The target is an archaeal NADH:ubiquinone oxidoreductase, possibly a single domain of it.

Target sequence: MCKLTYLMWREYSLAPSVLEVLKQEFQGEYTREKVFSFVKVQKEKYFDAAKLLRENGFERLLTVSAIDWLDENEFEVYFLVYNPAENVYVKVSTRIPRENPEIQSLSSIWENSAMHEREVWELFGITFEGNTMLKPLFLEGWKGPHPFLKDFDWRKYVKEFPM

Starting minibinder sequence: MKERLLKAVEELMPLELNIGEFVREVVDTVSDFMRRETGSDNVTIHMNVFKEKGTNHYLVYVFVKAKKHAFEIFMLHKDNRLTEVAVAEQ

Co-folded model of the target and the binder:
């Protein structure tokens, strides 16, 4: 009943079940809290999940990023997308091995993914297949400030997204 | 633990804080919570702050981990106030 109450005040939904399709088709873990959804998918479904979201009104890619799960010998790769018509945010994440870390690029779905993915490549060494901006151009790559996960400076990482 | 973390962050809702003050309060609140609940001083925080262009509206995402516990927090900060919080356990 709670979900139905929340849904009753919307004028429309382009795909009210897209999150259920993500859960069902991608065998992912899914959690929804208010306007935020957290979806974990298998690596092999990462691109298809992104494509499904783009086709269902998630026009705004906010970021592609990663978290280093060192103790588990994995990276988490995630993207954040926003549907302005529904005012809904979705994080889609997956785990990939730390050895030879690679995943399909989302740049064919959202053009601005290419720059985010380049940042991830520079920081974590994760390659994004199909991203033409990942040519190894080592005049001198940034090796430097690893993301000090315990050491936070928000002013360095404020990102703007188009309205 | 998740529900207590949500309550701790929700205590920021009545405060009028600009984004810089807010982010600092979030980091302090979340790190203090994790230290208290886990007994560990080794708290990892990953944060992204997104500004909607042309507005004073922000989306703030936090991943936090200490010992075996990890959480993700989404927050909307609009016009100097925290308006939405969601917490999920990893």
């Amino acid at each position: 009943m709670c979900k139905l109450t929340y849904l009753m005040w919307r004028e429309y939904s382009l795909a009210p079940s897209v999150l259920e399709v993500l859960k069902q088709e991608f065998q992912g873990e899914y959690t929804r809290e208010k306007v935020f959804s957290f979806v974990k998918v298998q690596k092999e479904k990462y691109f298809d999940a992104a494509k499904l979201l783009r086709e269902n009104g998630f026009e705004r890619l906010l970021t592609v990023s990663a978290i280093d799960w060192l103790d588990e010998n994995e990276f988490e790769v995630y993207f954040l997308v926003y549907n302005p018509a529904e005012n809904v945010y979705v994080k889609v994440s997956t785990r990939i091995p730390r050895e030879n870390p690679e995943i399909q690029s989302l740049s064919s779905i959202w053009e601005n993914s290419a720059m985010h993915e380049r940042e991830v490549w520079e920081l974590f060494g994760i390659t994004f297949e199909g991203n033409t901006m990942l040519k190894p151009l080592f005049l001198e790559g940034w090796k430097g400030p690893h993301p000090f996960l315990k050491d936070f400076d928000w002013r360095k990482y404020v990102k703007e997204f188009p309205m | 633990m998740k529900e207590r973390l949500l309550k701790a962050v929700e205590e920021l809702m009545p405060l009028e804080l600009n984004i810089g003050e807010f982010v600092r309060e979030v980091v302090d609140t979340v790190s203090d919570f994790m230290r208290r609940e886990t007994g560990s001083d080794n708290v990892t925080i990953h944060m992204n702050v997104f500004k909607e262009k042309g507005t004073n509206h922000y989306l703030v995402y936090v991943f936090v981990k200490a010992k075996k516990h990890a959480f993700e927090i989404f927050m909307l900060h609009k016009d100097n106030r925290l308006t939405e919080v969601a917490v999920a356990e990893q």

All structures and effects on binding here are computed, not measured, and may be mistaken.

Step 1 changes the binder's glutamate 52 to valine, in a loop, and the design ranks lower than the start. Glu52 rests against target Phe161 and Met163, whereas Val52 has no lasting contact and the binder shifts position. The short, branched side chain may lack the reach to meet this end of the target chain. The starting design remains the current lead.

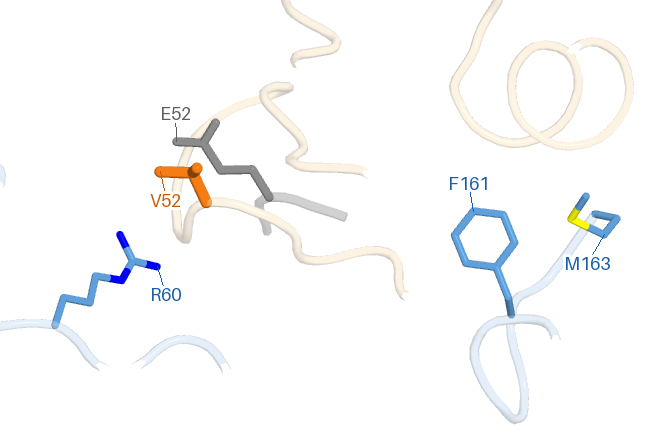
Glutamate 52 to valine, with the old side chain in gray, the new one in orange, and target Arg60, Phe161 and Met163 in blue. Dashes in these pictures mark polar contacts in a single prediction; some don't hold up in repeat predictions, and the text doesn't count them.

Step 2 takes alanine 86 to glutamate on the binder's fourth strand. The modelled interface deteriorates. Ala86 lies against target Glu33 and Phe36. Glu86 keeps both neighbours and also touches target Lys34, hydrogen bonding to its backbone, but brings a negative charge close to Glu33. Repulsion or crowding probably outweighs the new bond, and the edit is dropped.

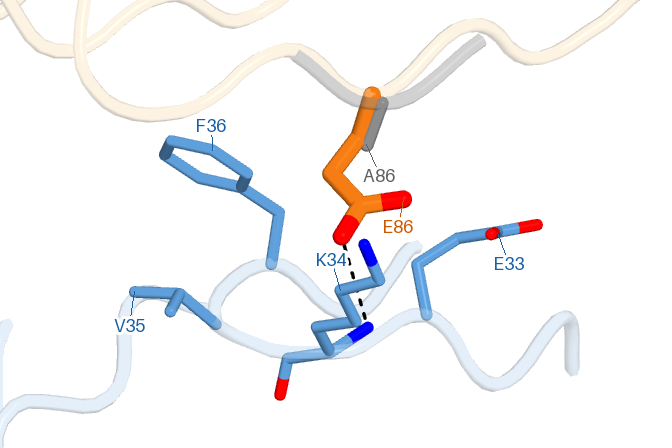
Alanine 86 to glutamate, shown with target Glu33, Lys34, Val35 and Phe36.

In step 3, phenylalanine 74 to tryptophan on the third strand ranks lower than the current lead. Phe74 sits among target Phe36, Phe38, Leu80 and Lys91. Trp74 reaches these and target Tyr89 and Val90 too, but the binder moves. The larger ring seems to fit only by disturbing the overall arrangement, so a wider reach need not mean a better interface. Phe74 stays.

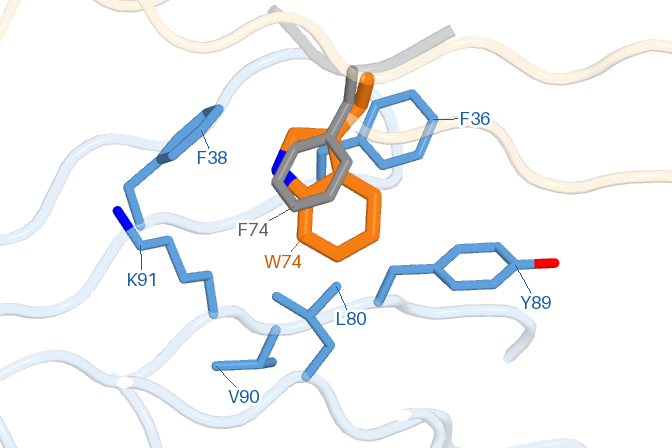
Phenylalanine 74 to tryptophan among target Phe36, Phe38, Leu80, Tyr89, Val90 and Lys91.

Step 4, valine 27 to methionine in the second helix, leaves the ranking about level. Neither side chain makes consistent contact with the target, which plausibly explains why exchanging one hydrophobic residue for another matters little here. The edit is not carried forward.

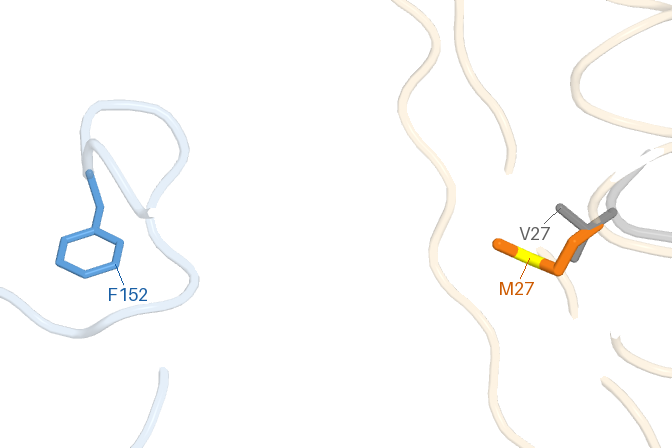
Valine 27 to methionine, with target Phe152 drawn.

Step 5 changes tyrosine 61 to valine on the second strand, and the design ranks far lower. Tyr61 leans on target Tyr78 and Lys91 and hydrogen bonds to the lysine. With valine, the binder cannot be placed reliably, so there are no new contacts to read. Losing both the aromatic ring and its hydroxyl is a likely cause. The current lead keeps Tyr61.

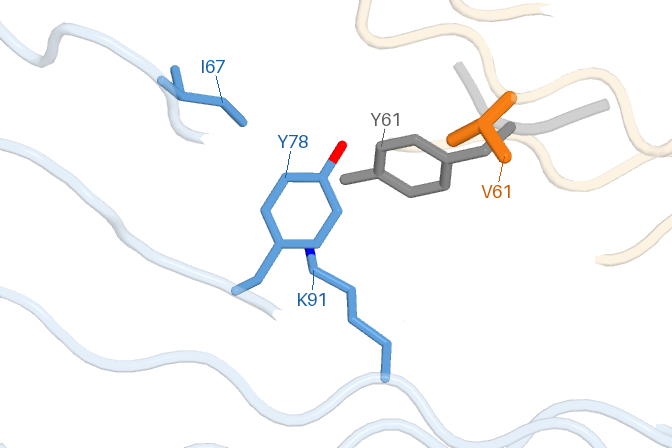
Tyrosine 61 to valine, shown with target Ile67, Tyr78 and Lys91.

Step 6 turns lysine 53 to alanine in a loop, with essentially no change in rank. Lys53 forms a backbone-to-backbone hydrogen bond with target Phe161, while Ala53 has no persistent contact. That bond does not use the side chain, so its loss may reflect a flexible loop, and it appears to cost little. The current lead stands.

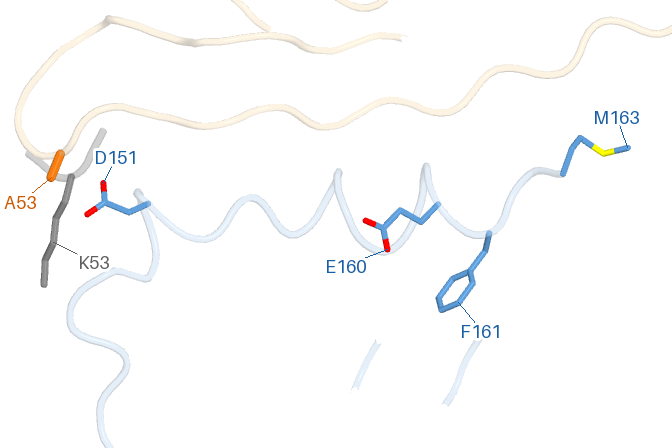
Lysine 53 to alanine, with target Asp151, Glu160, Phe161 and Met163.

With step 7, alanine 86 to arginine on the fourth strand, the modelled interface deteriorates sharply. Alanine fits against target Glu33 and Phe36, but the arginine variant has no dependable placement. A positive charge might be expected to suit Glu33, yet long side chains of either charge fare worse here. This points to limited room, and alanine is retained.

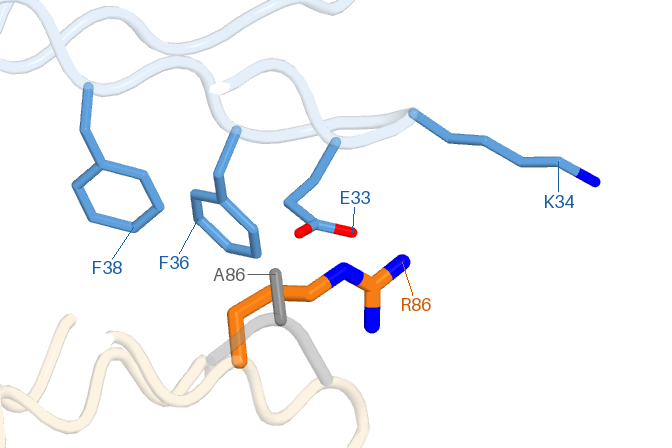
Alanine 86 to arginine, with target Glu33, Lys34, Phe36 and Phe38.

Step 8 shortens glutamate 72 to aspartate on the third strand, and the design ranks higher. Glu72 contacts target Phe38 and Lys91 and forms a salt bridge with the lysine, but lies near the negative target Glu76. Asp72 preserves the packing and the bridge without that close approach in this model, and binder Ala86 now touches Phe38 as well. The shorter acid may fit more snugly or ease repulsion. This design becomes the current lead.

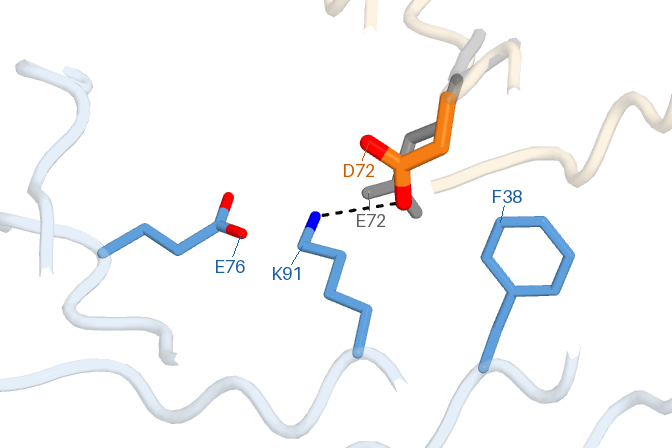
Glutamate 72 to aspartate beside target Phe38, Glu76 and Lys91.

Step 9 changes alanine 70 to leucine on the same strand. It ranks far below the current lead. Both side chains touch target Trp69, so the differences lie elsewhere. Binder Lys2 gains a salt bridge to target Glu33, while binder Glu10 forms one with target Lys34, which binder Glu84 also touches. Meanwhile binder Val23, His46 and Phe50 lose their packing against target Trp154, Tyr78 and Leu62, respectively. Leucine may act as a wedge against Trp69, tilting the binder. Ala70 stays.

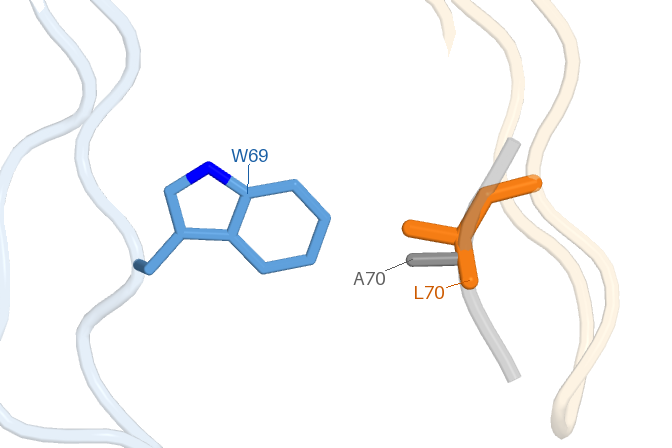
Alanine 70 to leucine next to target Trp69.

In step 10, phenylalanine 50 to isoleucine on the first strand, the modelled interface improves. Phe50 contacts target Leu62, Thr63, Leu80, Lys159 and Phe161; Ile50 keeps only Leu62 and Thr63. Elsewhere, binder Lys2 gains a salt bridge to target Glu33, binder Val85 gains a backbone hydrogen bond to target Lys34, and binder Val23 leaves target Trp154. The local contacts do not explain the gain, though isoleucine's branched shape generally suits a strand. Ile50 joins Asp72 in the current lead.

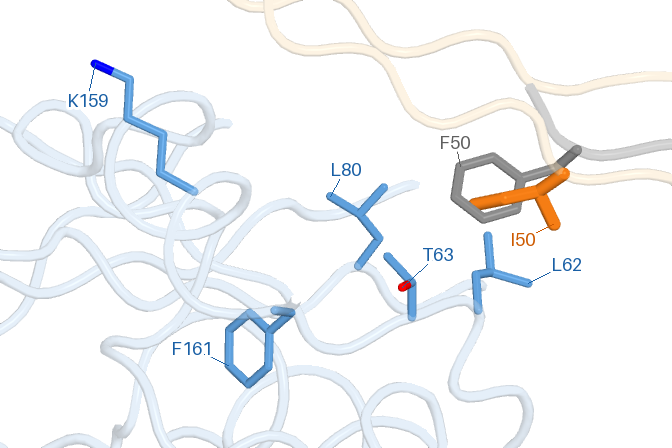
Phenylalanine 50 to isoleucine, with target Leu62, Thr63, Leu80, Lys159 and Phe161.

Step 11 takes phenylalanine 74 to methionine on the third strand, and the result ranks higher. Met74 has the same target neighbours as the ring it replaces: Phe36, Phe38, Leu80 and Lys91. Binder Gln90 gains a backbone hydrogen bond to target Lys40, while the links just acquired by Lys2 and Val85 disappear. Alongside the tryptophan result, this suggests that a slim, flexible hydrophobic chain settles here more easily than a bulky ring. Met74 is carried forward.

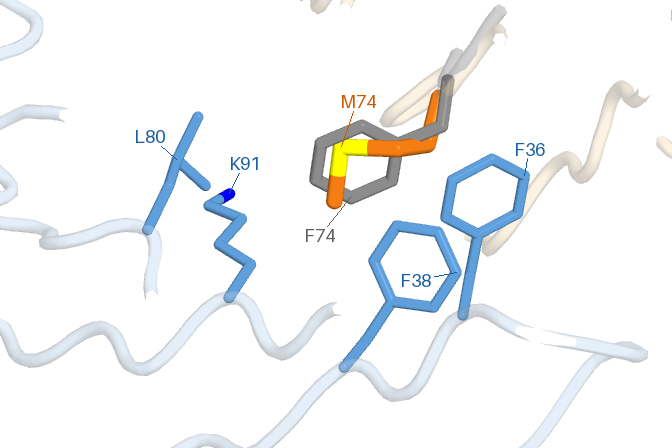
Phenylalanine 74 to methionine among target Phe36, Phe38, Leu80 and Lys91.

Step 12 changes asparagine 48 to glutamate on the first strand. The ranking hardly moves. Asn48 hydrogen bonds to target Tyr78, and Glu48 bonds to target Ser65 instead. Trading one hydroxyl partner for another appears to be an even exchange, and the current lead keeps asparagine.

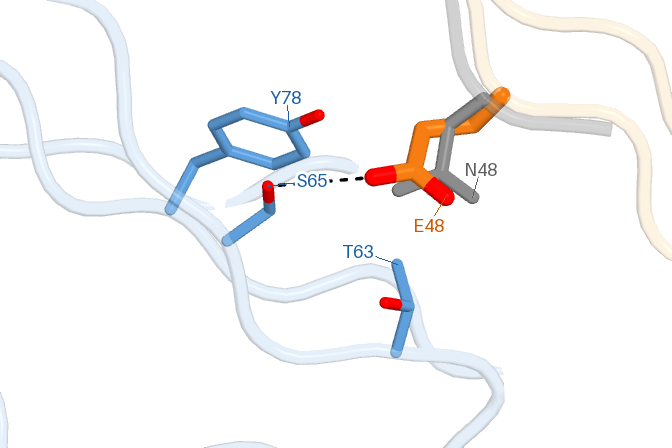
Asparagine 48 to glutamate, with target Thr63, Ser65 and Tyr78.

Step 13, glutamate 84 to aspartate on the fourth strand, ranks on a par with the current lead. Either acid lies against target Phe36, although binder Met74 loses touch with target Leu80 in the variant. The Phe36 contact does not seem to need glutamate's extra length. The edit is set aside.

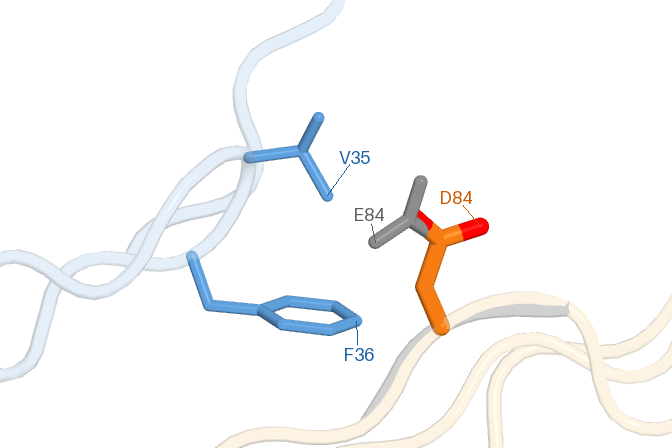
Glutamate 84 to aspartate near target Val35 and Phe36, with the old binder laid onto the new pose.

Step 14 turns tyrosine 61 to arginine on the second strand, and the modelled interface deteriorates severely. Arg61 still touches target Tyr78 and even hydrogen bonds to it, but tyrosine's packing and bond with target Lys91 give way to neighbouring positive charges. Binder His46 also loses target Ile67. Binder Gln90 loses target Trp69 and swaps its backbone hydrogen bond to target Lys40 for another bond to that residue. Repulsion may contribute, but valine fares badly too, so the shared problem is probably the missing ring and hydroxyl. Tyr61 remains.

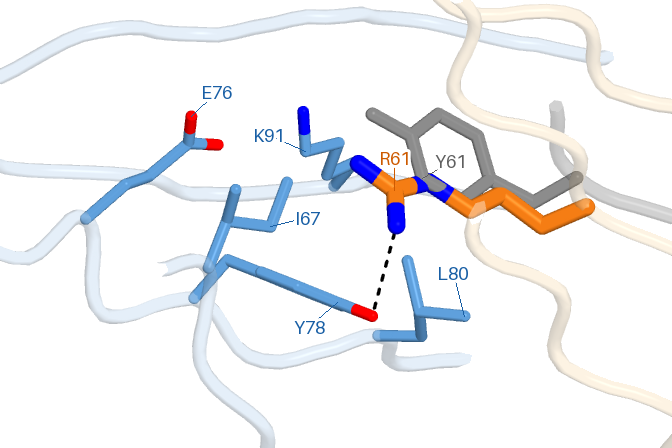
Tyrosine 61 to arginine, with target Ile67, Glu76, Tyr78, Leu80 and Lys91.

In step 15, phenylalanine 63 to tryptophan on the second strand makes no appreciable difference to the rank. Both rings rest on target Ile67 and Trp69, though the variant lacks the backbone hydrogen bond between binder Gln90 and target Lys40. This site apparently has room for a larger aromatic without rewarding it. The current lead keeps Phe63.

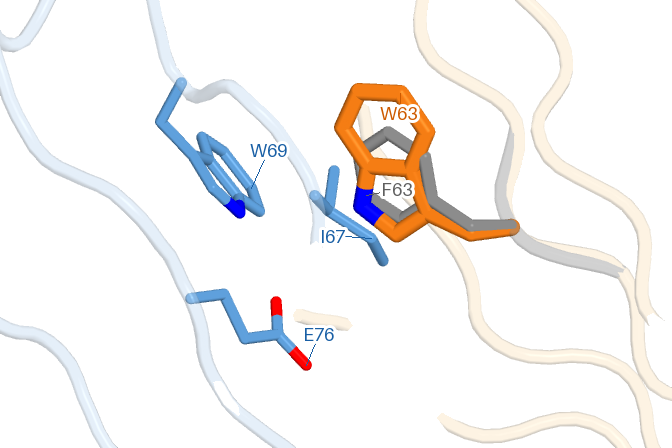
Phenylalanine 63 to tryptophan near target Ile67, Trp69 and Glu76, with the old binder overlaid on the new pose.

Step 16 changes glutamate 84 to tyrosine on the fourth strand, and the design ranks lower. Glu84 touches only target Phe36. Tyr84 spreads across target Lys34, Val35 and Phe36 and hydrogen bonds to the backbone of target Glu33, while the binder changes position. Making room for the ring may cost more than these contacts return. The edit is discarded.

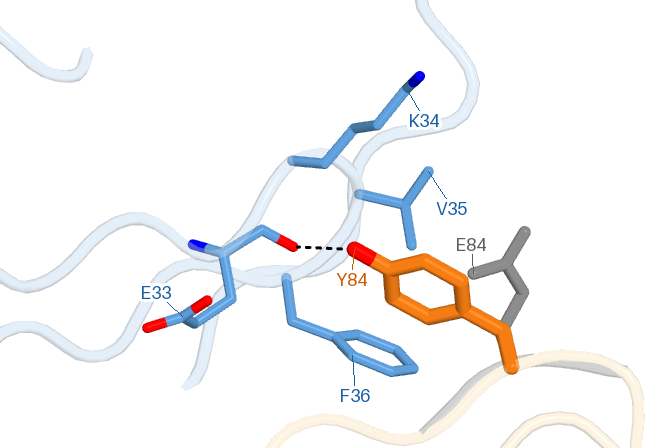
Glutamate 84 to tyrosine near target Glu33, Lys34, Val35 and Phe36, with the old binder superimposed on the new pose.

Step 17 takes glutamate 84 to glutamine, and the ranking holds about steady. Gln84 meets target Phe36 just as Glu84 does. With aspartate also neutral and tyrosine unfavorable, modest size seems to matter more than charge at this position. The current lead is unchanged.

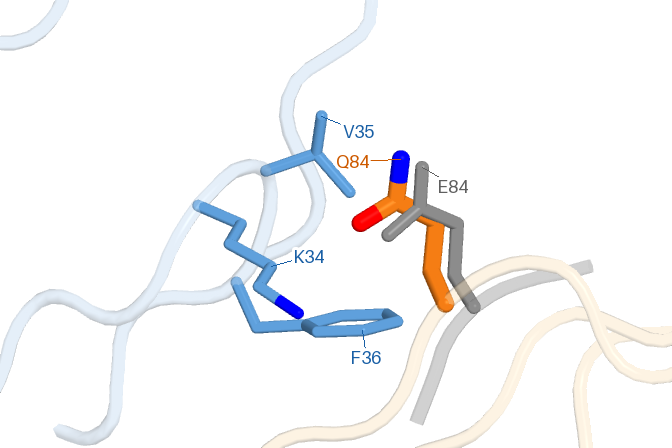
Glutamate 84 to glutamine, with target Lys34, Val35 and Phe36.

The best design of the series is the one from step 11, combining glutamate 72 to aspartate, phenylalanine 50 to isoleucine and phenylalanine 74 to methionine. It ranks far higher than the start, and its interface is predicted with confidence.

Final sequence: MKERLLKAVEELMPLELNIGEFVREVVDTVSDFMRRETGSDNVTIHMNVIKEKGTNHYLVYVFVKAKKHAFDIMMLHKDNRLTEVAVAEQ

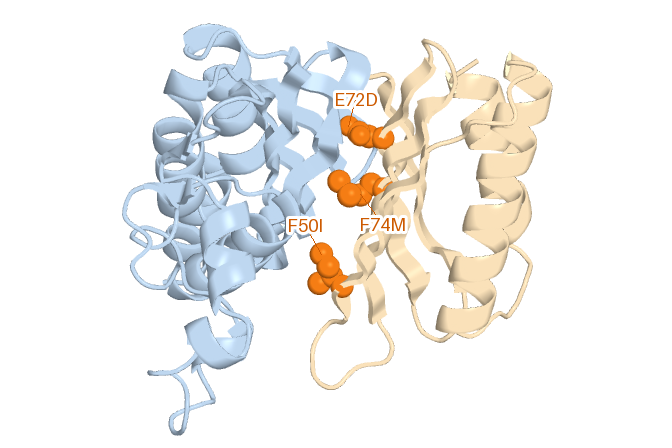
The whole final complex, with the target in pale blue, the binder in pale orange and the side chains that differ from the start as orange spheres.

The predictions favor a binder whose strands lie closely against the target's aromatic-rich strand surface. Around target Lys91, they call for tyrosine at binder position 61, offering both packing and a hydrogen bond, and a short acid at 72 for the salt bridge. Asp72 is again near target Glu76 in the final model, so relief of repulsion is an uncertain explanation for its advantage. Methionine is preferred to either aromatic tried at binder position 74, beside target Phe36 and Phe38, and isoleucine to phenylalanine at 50, beside target Leu62 and Thr63.

Other binder positions are more permissive: phenylalanine or tryptophan at 63, asparagine or glutamate as a hydrogen bonding group at 48, and a modest polar side chain at 84. Binder Leu59 and Leu76 cover target Phe36 and Tyr89, binder His46 and Gln90 hydrogen bond to target Tyr78 and Glu76, respectively, and binder Lys65 pairs with target Asp71, though no edit tests these residues.

For predicted binding, binder positions 70 and 86 are best kept as small as alanine. The things to avoid are tryptophan at 74, tyrosine at 84, loss of the tyrosine at 61 and, at least in the starting design, valine at 52. On this surface, the models favor side chains that fit the available space over larger ones that touch more of the target.